# A nanobody against a Bacteroides BT4734-like protein

The surface we are looking at is one face of a helix, with exposed hydrophobic side chains between charged ones, together with the loops beside it. It belongs to a BT4734-like N-terminal domain-containing protein from Bacteroides.

Here is the target: MKRFSFFLAPVSNVVPHKTVGIEQIYNVIRGDYYRAATEELRRLIQEERVTQRDVQRFKSRNFDYATFSGEFSRRREDALLAHSGLLCLDFDHISQWQGGGHLQGVYGLRYALAHDASVDTALLFRSPGGDGLKWVVPIDLGQGTHADWFEVLSYYVSRNYGVETDPSGRDIARACYLPWDPDVLMY

And here is our starting nanobody: EVQLVESGGGLVQPGGSLRLSCAASGVTRRILIVGWFRQAPGKGREFVATHSSLTPGARTNYADSVKGRFTISRDNAGNSVYLQMNSLRAEDTAVYYCLFFVFEPGRTPYVEDYWGQGTQVTVSS

Predicted complex (target, then binder):
């Protein structure tokens, strides 16, 4: 069982609330728990006066989060207790991407990642804002560090799909906000 | 310098078999993916088979057109990869290329693709 830390909002709360696994996170993303916050955020994003800073402030205050990389005593790189064997790749602003062959938009990239020939998916879901994806994949820590695998997988997706990962995913203590996504995939 | 040399191609009758080999030299990095691709006359290069270590437990994958007929394998001791091709058909006629995707922590560049020069497979009566 791959285990990692779960935290209650806001993101300034760096003390873990629970240790959880993929199935528990899948269930809360798929269910209605985060629906109201997610829908409000997406509504706010469409408002003319709302800035990126406003969007980040809303996310930091209203979404629970996980460190898929492992169990922490506090959300800090030097406070990792046990690595889960998972790595989360973040893709932002997917609607702005003009292609990776036949792939377009969030739906195209989701399909491509779920059917990738070389990389297994543990969990795959949309970002809280809706124009991004979070791809949680297993890694073999016997063959490289978390940072090594981040570099390899980022290169791989850039080559194969023409998309770039958010570089913050290299940070083992990266907070990953948990949204509502009824189409979340678990494998 | 890394070099990949394919061999084992040739002329074969429909229903026949061939075994392609790809020998790598100068590889000092971890080989995370080995693969075979092919290019038929007038077409783009298409995926045939891969063996990937990007995921724990490794993963083998095949194009739908070759499943059940082709088998990728790798030499345990070395830098060789093979493609066993059975029940060959005219549409398998192509130049076959091997691919090595390699990674070395702490070295530059960290990740590289290497391709062979290709070996011709012709399936014809």
């Amino acid at each position: 069982m791959k285990r990692f830390s779960f935290f209650l909002a806001p993101v300034s709360n760096v003390v873990p609330h629970k240790t959880v696994g993929i199935e528990q996170i899948y269930n809360v993303i798929r269910g209605d728990y985060y629906r109201a916050a997610t829908e409000e955020l997406r509504r706010l994003i469409q408002e003319e006066r709302v800035t990126q800073r406003d969007v980040q402030r809303f996310k930091s205050r209203n979404f629970d989060y996980a460190t898929f990389s492992g169990e922490f005593s506090r959300r800090r790189e030097d406070a990792l207790l046990a690595h889960s064997g998972l790595l989360c790749l973040d893709f932002d602003h997917i609607s702005q991407w003009q292609g990776g062959g036949h792939l377009q938009g969030v739906y195209g990239l989701r399909y491509a990642l779920a059917h990738d020939a070389s990389v297994d998916t543990a969990l795959l879901f949309r970002s809280p804002g809706g124009d991004g994806l979070k791809w949680v994949v297993p890694i073999d820590l016997g063959q490289g560090t978390h940072a090594d695998w981040f570099e390899v997988l980022s290169y791989y997706v850039s080559r194969n799909y023409g998309v770039e990962t958010d570089p913050s995913g290299r940070d083992i203590a990266r907070a990953c906000y948990l949204p509502w996504d009824p189409d979340v995939l678990m494998y | 310098e890394v070099q990949l040399v394919e061999s084992g191609g040739g002329l074969v009758q429909p229903g026949g078999s061939l075994r392609l080999s790809c020998a790598a030299s100068g590889v000092t990095r971890r080989i995370l993916i080995v693969g075979w691709f092919r290019q038929a006359p007038g077409k783009g290069r298409e995926f045939v088979a891969t063996h990937s270590s990007l995921t724990p437990g490794a993963r083998t994958n095949y194009a739908d057109s070759v499943k059940g007929r082709f088998t990728i394998s790798r030499d345990n001791a070395g830098n060789s990869v093979y493609l066993q091709m059975n029940s060959l058909r005219a549409e398998d006629t192509a130049v076959y290329y091997c691919l090595f995707f390699v990674f070395e922590p702490g070295r530059t560049p960290y990740v590289e693709d290497y391709w062979g020069q290709g070996t011709q497979v012709t399936v014809s009566s």

Residues are numbered sequentially along each chain, without an antibody numbering scheme. Every structure and outcome you will meet is computed, not measured in a laboratory.

At the start, the binder's CDR2 lies against the target's loops around Ser118 and Asp120. CDR1 and CDR3 cover the target's helix from Asp148 to Arg159. All substitutions are in the binder.

## Ser52Leu and Arg59Leu

Versus the starting design, the Ser52Leu and Arg59Leu variant is probably a far weaker binder. Ser52 hydrogen-bonds to the backbone of the target's Ser118, while Arg59 bonds to nearby backbone and forms a salt bridge with its Asp120. Leucine side chains can do neither, which may be why no reliable binding mode emerges.

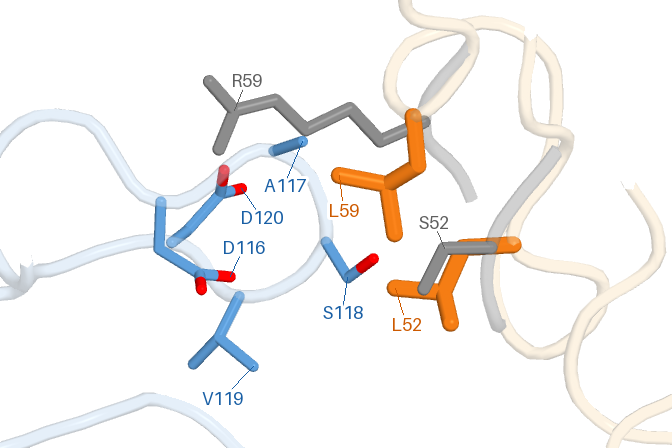
Ser52Leu and Arg59Leu laid onto the earlier pose by target residues Asp116 to Asp120, with old side chains gray, new ones orange and the target's residues blue. Here and below, any dashes link polar atoms that lie close in one sampled model; the text follows the consensus of the predictions, so the two can differ.

## Ser52Arg, Thr55Ser and Phe101Tyr

After Ser52Arg, Thr55Ser and Phe101Tyr, predicted binding falls sharply, and the nanobody's placement becomes uncertain. Originally, Thr55 hydrogen-bonds to the target's Asp120, and Phe101 rests on its Val152, Tyr155 and Tyr156. Arginine may be too large for position 52, but we cannot separate the three effects.

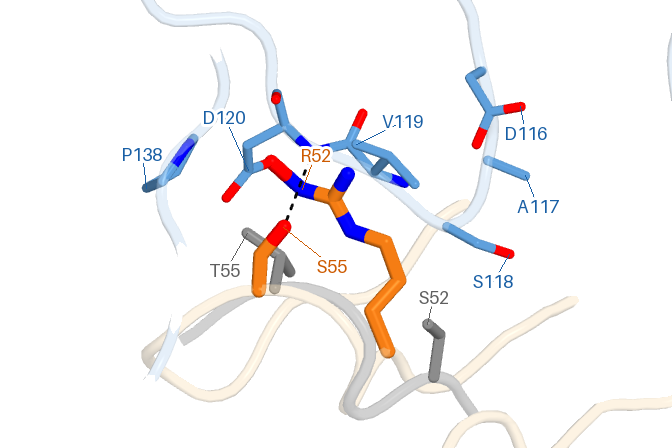
Ser52Arg and Thr55Ser near the target's Ser118 and Asp120.

## Thr55Tyr, Arg59His and Val111Thr

When we apply Thr55Tyr, Arg59His and Val111Thr, the modelled interaction weakens greatly, leaving no trustworthy pose. Both partners of the target's Asp120 change, and histidine lacks arginine's reach and dependable charge. Threonine also brings a hydroxyl to where Val111 meets the target's Val152 and Tyr155. Any of these could hurt.

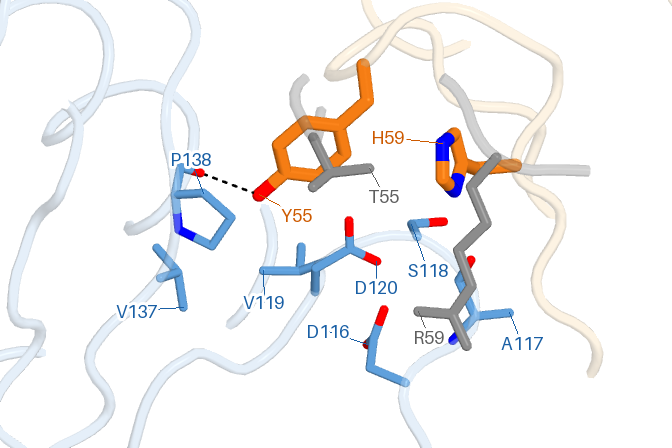
Thr55Tyr and Arg59His around the target's Asp120.

## Thr55Ser

If we introduce Thr55Ser alone, binding is predicted to improve. Serine still sits against the target's Asp120, but hydrogen-bonds to its backbone instead of its side chain. Farther away, the binder's Asp113 gains a hydrogen bond to the target's Tyr155. Dropping a methyl group perhaps lets the loop settle more comfortably. We carry Ser55 forward.

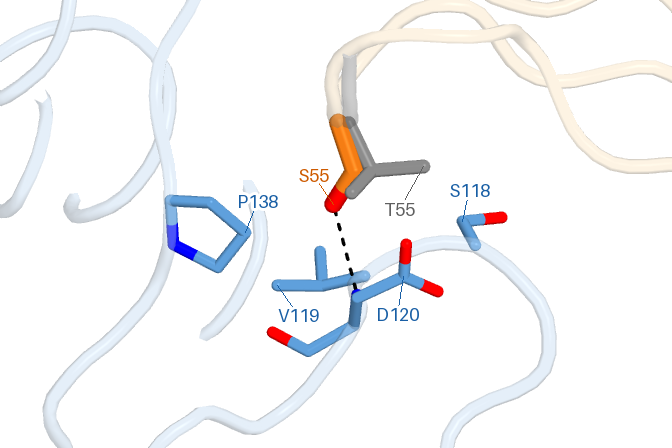
Thr55Ser beside the target's Val119 and Asp120.

## Leu32Ile and Phe101Asp

In the Leu32Ile and Phe101Asp variant, computed binding is weaker than in the best design so far. Leu32 lies against the target's Trp149 and Val152, whereas isoleucine only grazes Val152. Asp101 trades phenylalanine's hydrophobic contacts for a salt bridge with the target's Arg159. The binder's Val111 also leaves Val152, and its Asp113 loses the hydrogen bond to Tyr155. The new charge pair apparently cannot repay these losses.

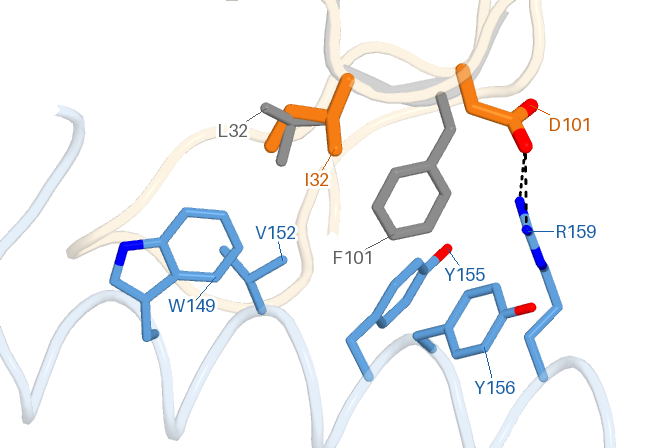
Leu32Ile and Phe101Asp along the target's Trp149, Val152, Tyr155, Tyr156 and Arg159.

## Thr50Tyr and Phe103Asn

Against the best design so far, the Thr50Tyr and Phe103Asn variant is expected to bind far more weakly. Thr50 only brushes the target's Ala117 and Ser118, while Phe103 covers its Asp148 and Val152. Crowding by tyrosine or loss of the phenylalanine ring could be responsible, but we have no dependable pose to inspect.

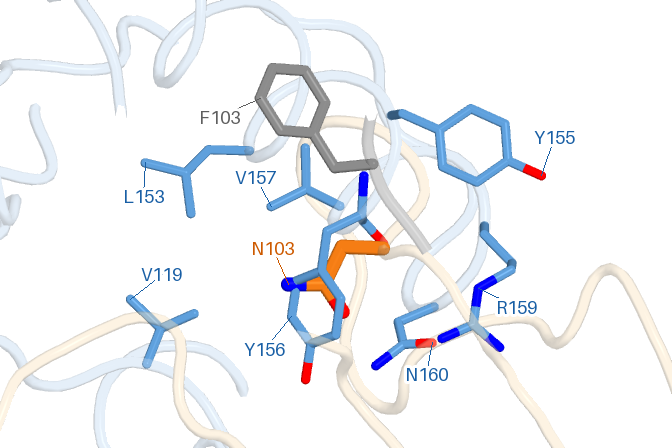
Phe103Asn laid onto the earlier pose, with the target's Tyr155, Tyr156 and Arg159.

## Ser52Asn, Phe101Ser and Glu112Tyr

With Ser52Asn, Phe101Ser and Glu112Tyr, predicted binding is greatly reduced, and no convincing complex forms. Serine is too small to cover the target's helix as Phe101 does, and asparagine may disturb the bond to its Ser118. Glu112 hardly meets the target's Tyr155, so it has little direct contact to lose.

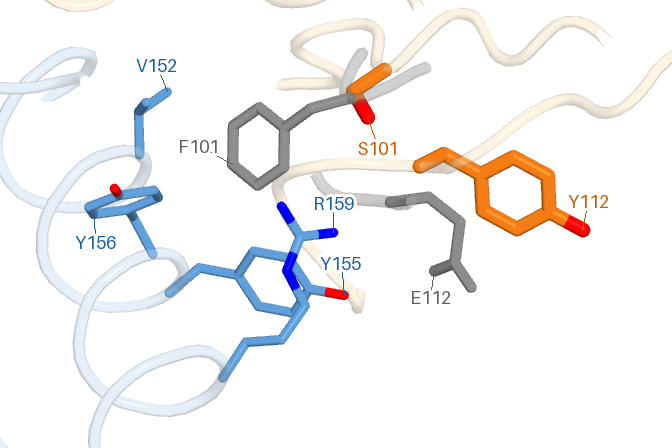
Phe101Ser and Glu112Tyr near the target's Val152, Tyr155 and Tyr156.

## Tyr110His and Glu112Ser

When Tyr110His and Glu112Ser are applied, the modelled interaction strengthens. Yet position 110 has no lasting contact before or after, and Ser112 skims the target's Tyr155 just as glutamate does. The contacts do not explain this gain. We keep both substitutions.

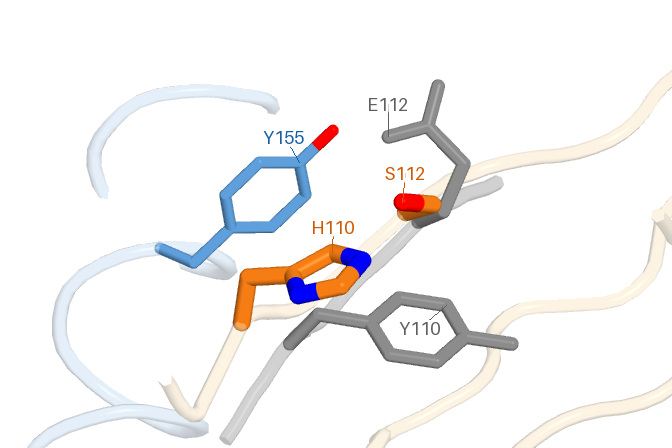
Tyr110His and Glu112Ser with the target's Tyr155.

## Ser53Gly, Phe101Leu and His110Arg

If we introduce Ser53Gly, Phe101Leu and His110Arg, binding is predicted to weaken greatly. Phe101 by now spans the target's Val152, Tyr155, Tyr156 and Arg159, but leucine only grazes Tyr155 and Arg159. Position 53 remains marginal beside the target's Trp149, and position 110 stays unengaged. Lost packing is the visible change, though glycine could also loosen CDR2.

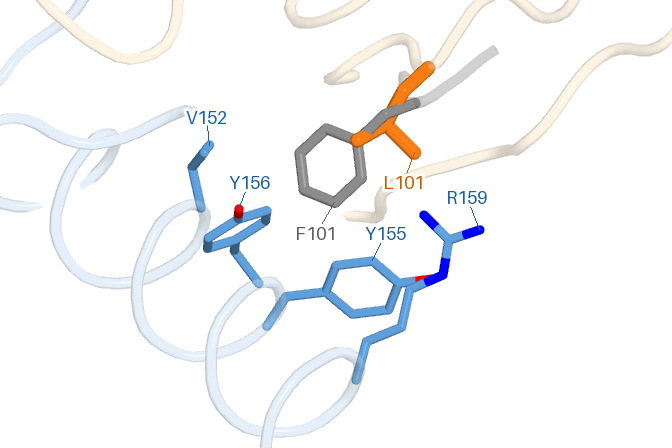
Phe101Leu facing the target's Val152, Tyr155, Tyr156 and Arg159.

## Leu32Arg, Ser52Asn and Pro56Tyr

In the Leu32Arg, Ser52Asn and Pro56Tyr variant, computed binding is far weaker, with no settled pose. The substitutions affect contacts with the target's Trp149 and Val152, its Ser118, and its stretch from Pro138 to Asp140, respectively. Proline both fits that stretch and restrains CDR2, which tyrosine may fail to do. We cannot assign the loss to one substitution.

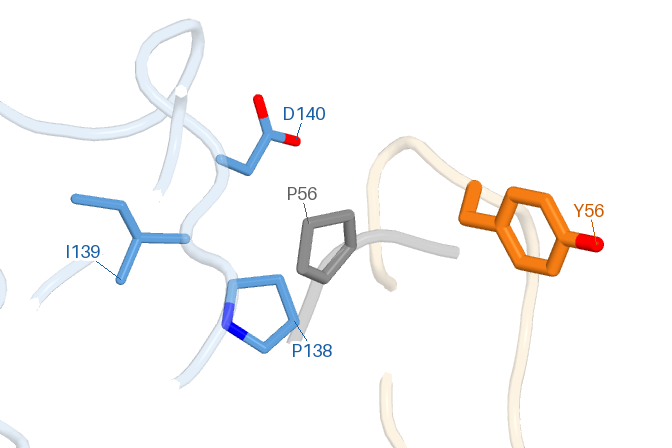
Pro56Tyr laid onto the earlier pose beside the target's Pro138, Ile139 and Asp140.

## Leu32Arg, Phe101Met and Phe103His

Versus the best design so far, the Leu32Arg, Phe101Met and Phe103His variant is probably the stronger binder. Arg32 retains leucine's contacts with the target's Trp149 and Val152, and takes over the hydrogen bond to its Gln143 backbone from the binder's Arg30. His103 stays on the target's Asp148 and Val152 while adding a hydrogen bond to Glu151. Met101 keeps only the target's Tyr155.

Elsewhere, the binder's Leu54 reaches the target's Leu153, and His110 meets its Glu151. Ser52 switches from the backbone of the target's Ser118 to its side chain, and Arg59 loses its bond to the target's Val119 backbone. Adding polar bonds while preserving packing plausibly outweighs the losses. All three substitutions go forward.

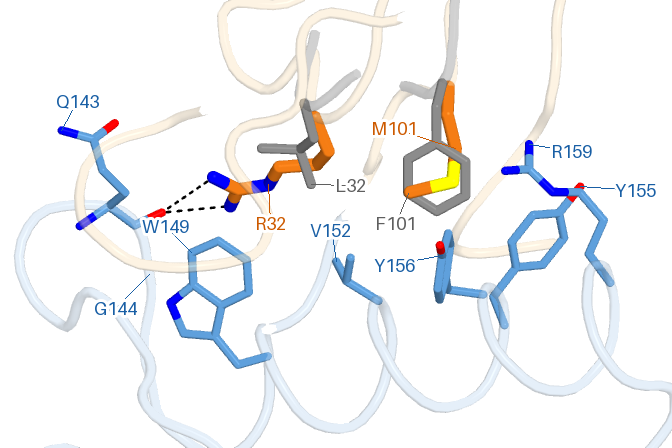
Leu32Arg and Phe101Met with the target's Gln143, Trp149, Val152 and Tyr155.

## Arg30Phe, Pro56Thr and Leu99His

After Arg30Phe, Pro56Thr and Leu99His, predicted binding drops steeply. Arg30's current salt bridge with the target's Asp148 disappears, and phenylalanine finds no stable partner. Thr56 only brushes the stretch that proline fits against, and His99 loses leucine's faint contact with the target's Arg159. The binder's Leu54, His110 and Asp113 lose contacts too, suggesting a widespread loosening.

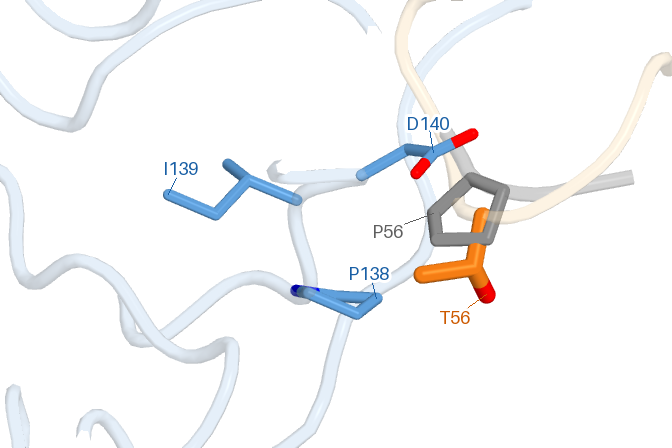
Pro56Thr beside the target's Pro138, Ile139 and Asp140.

## Arg32Asn, Leu54His and Ser112Met

When we apply Arg32Asn, Leu54His and Ser112Met, binding is expected to weaken greatly, and no credible pose remains. Leu54 nestles among the target's Ser118, Val119, Leu153 and Tyr156, a largely hydrophobic site that may suit histidine poorly. Asparagine is probably too short to bridge the target's Trp149 and Gln143 as Arg32 does. Ser112 has little contact to give up.

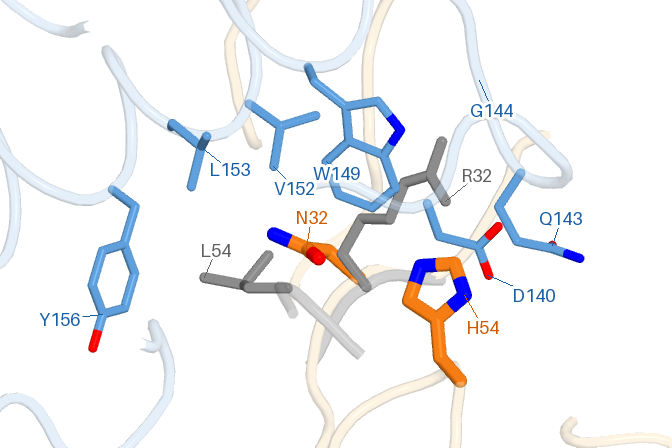
Arg32Asn and Leu54His laid onto the earlier pose by the target's Gln143, Trp149, Leu153 and Tyr156.

## Arg32Leu, His103Tyr and His110Arg

If we introduce Arg32Leu, His103Tyr and His110Arg, predicted binding becomes much weaker. Leu32 and Tyr103 each keep only the target's Val152, so the hydrogen bonds to its Gln143 and Glu151 vanish. Arg110 leaves Glu151, despite their opposite charges, and just skims the target's Tyr155. The binder's Ser52, Leu54 and Asp113 also lose contacts. Leu32 serves in earlier designs, so the combination probably matters.

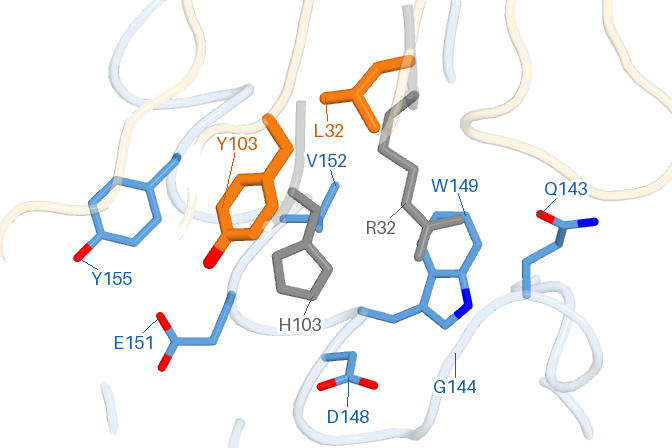
Arg32Leu and His103Tyr near the target's Gln143, Glu151 and Val152.

## Pro56Trp and Met101Asp

In the Pro56Trp and Met101Asp variant, computed binding is far weaker than in the best design so far, and the complex cannot be placed reliably. Tryptophan may be too bulky for proline's seat against the target's Pro138 to Asp140. Aspartate also puts a charge where methionine lies on the target's Tyr155.

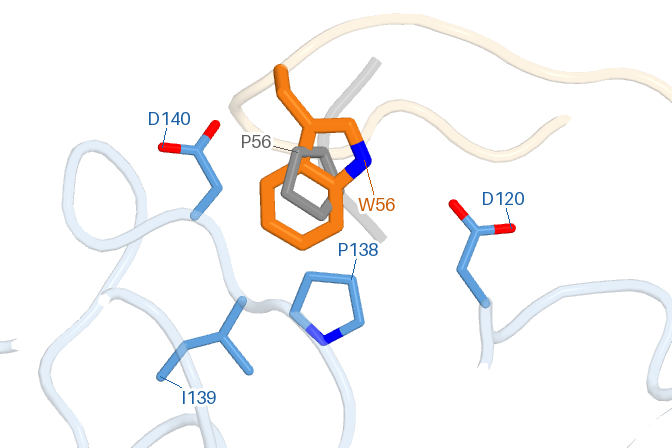
Pro56Trp laid onto the earlier pose beside the target's Pro138, Ile139 and Asp140.

## What this target wants

The best design overall carries Leu32Arg, Thr55Ser, Phe101Met, Phe103His, Tyr110His and Glu112Ser. It is predicted to bind far better than the start, with a confidently modelled interface.

Here is its sequence: EVQLVESGGGLVQPGGSLRLSCAASGVTRRIRIVGWFRQAPGKGREFVATHSSLSPGARTNYADSVKGRFTISRDNAGNSVYLQMNSLRAEDTAVYYCLFMVHEPGRTPHVSDYWGQGTQVTVSS

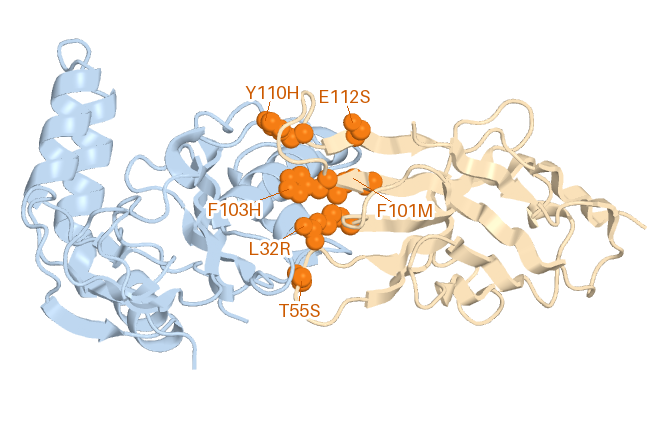
The final complex, with the target pale blue, the binder pale orange and the changed side chains as orange spheres.

At the target's loops, the predictions favor small hydroxyl side chains at binder positions 52 and 55, proline at 56, and arginine at 59 to pair with the target's Asp120. Only Ser55 is tested alone, so the other preferences are inferences.

On the helix, they favor hydrophobic cover from the binder's Ile33, Leu54, Val111 and methionine or phenylalanine at 101. Around that cover, they favor residues that both pack and hydrogen-bond, as Arg32 and His103 do. Salt bridges flank the patch, joining the binder's Arg30 to the target's Asp148 and the binder's Asp113 to the target's Arg159.

The choices to avoid, on this evidence, are larger side chains at 52, replacements for Pro56 or Arg59, small polar or acidic residues at 101, and arginine at 110. Above all, the predictions favor adding polar bonds while keeping the target's Val152, Tyr155 and Tyr156 covered.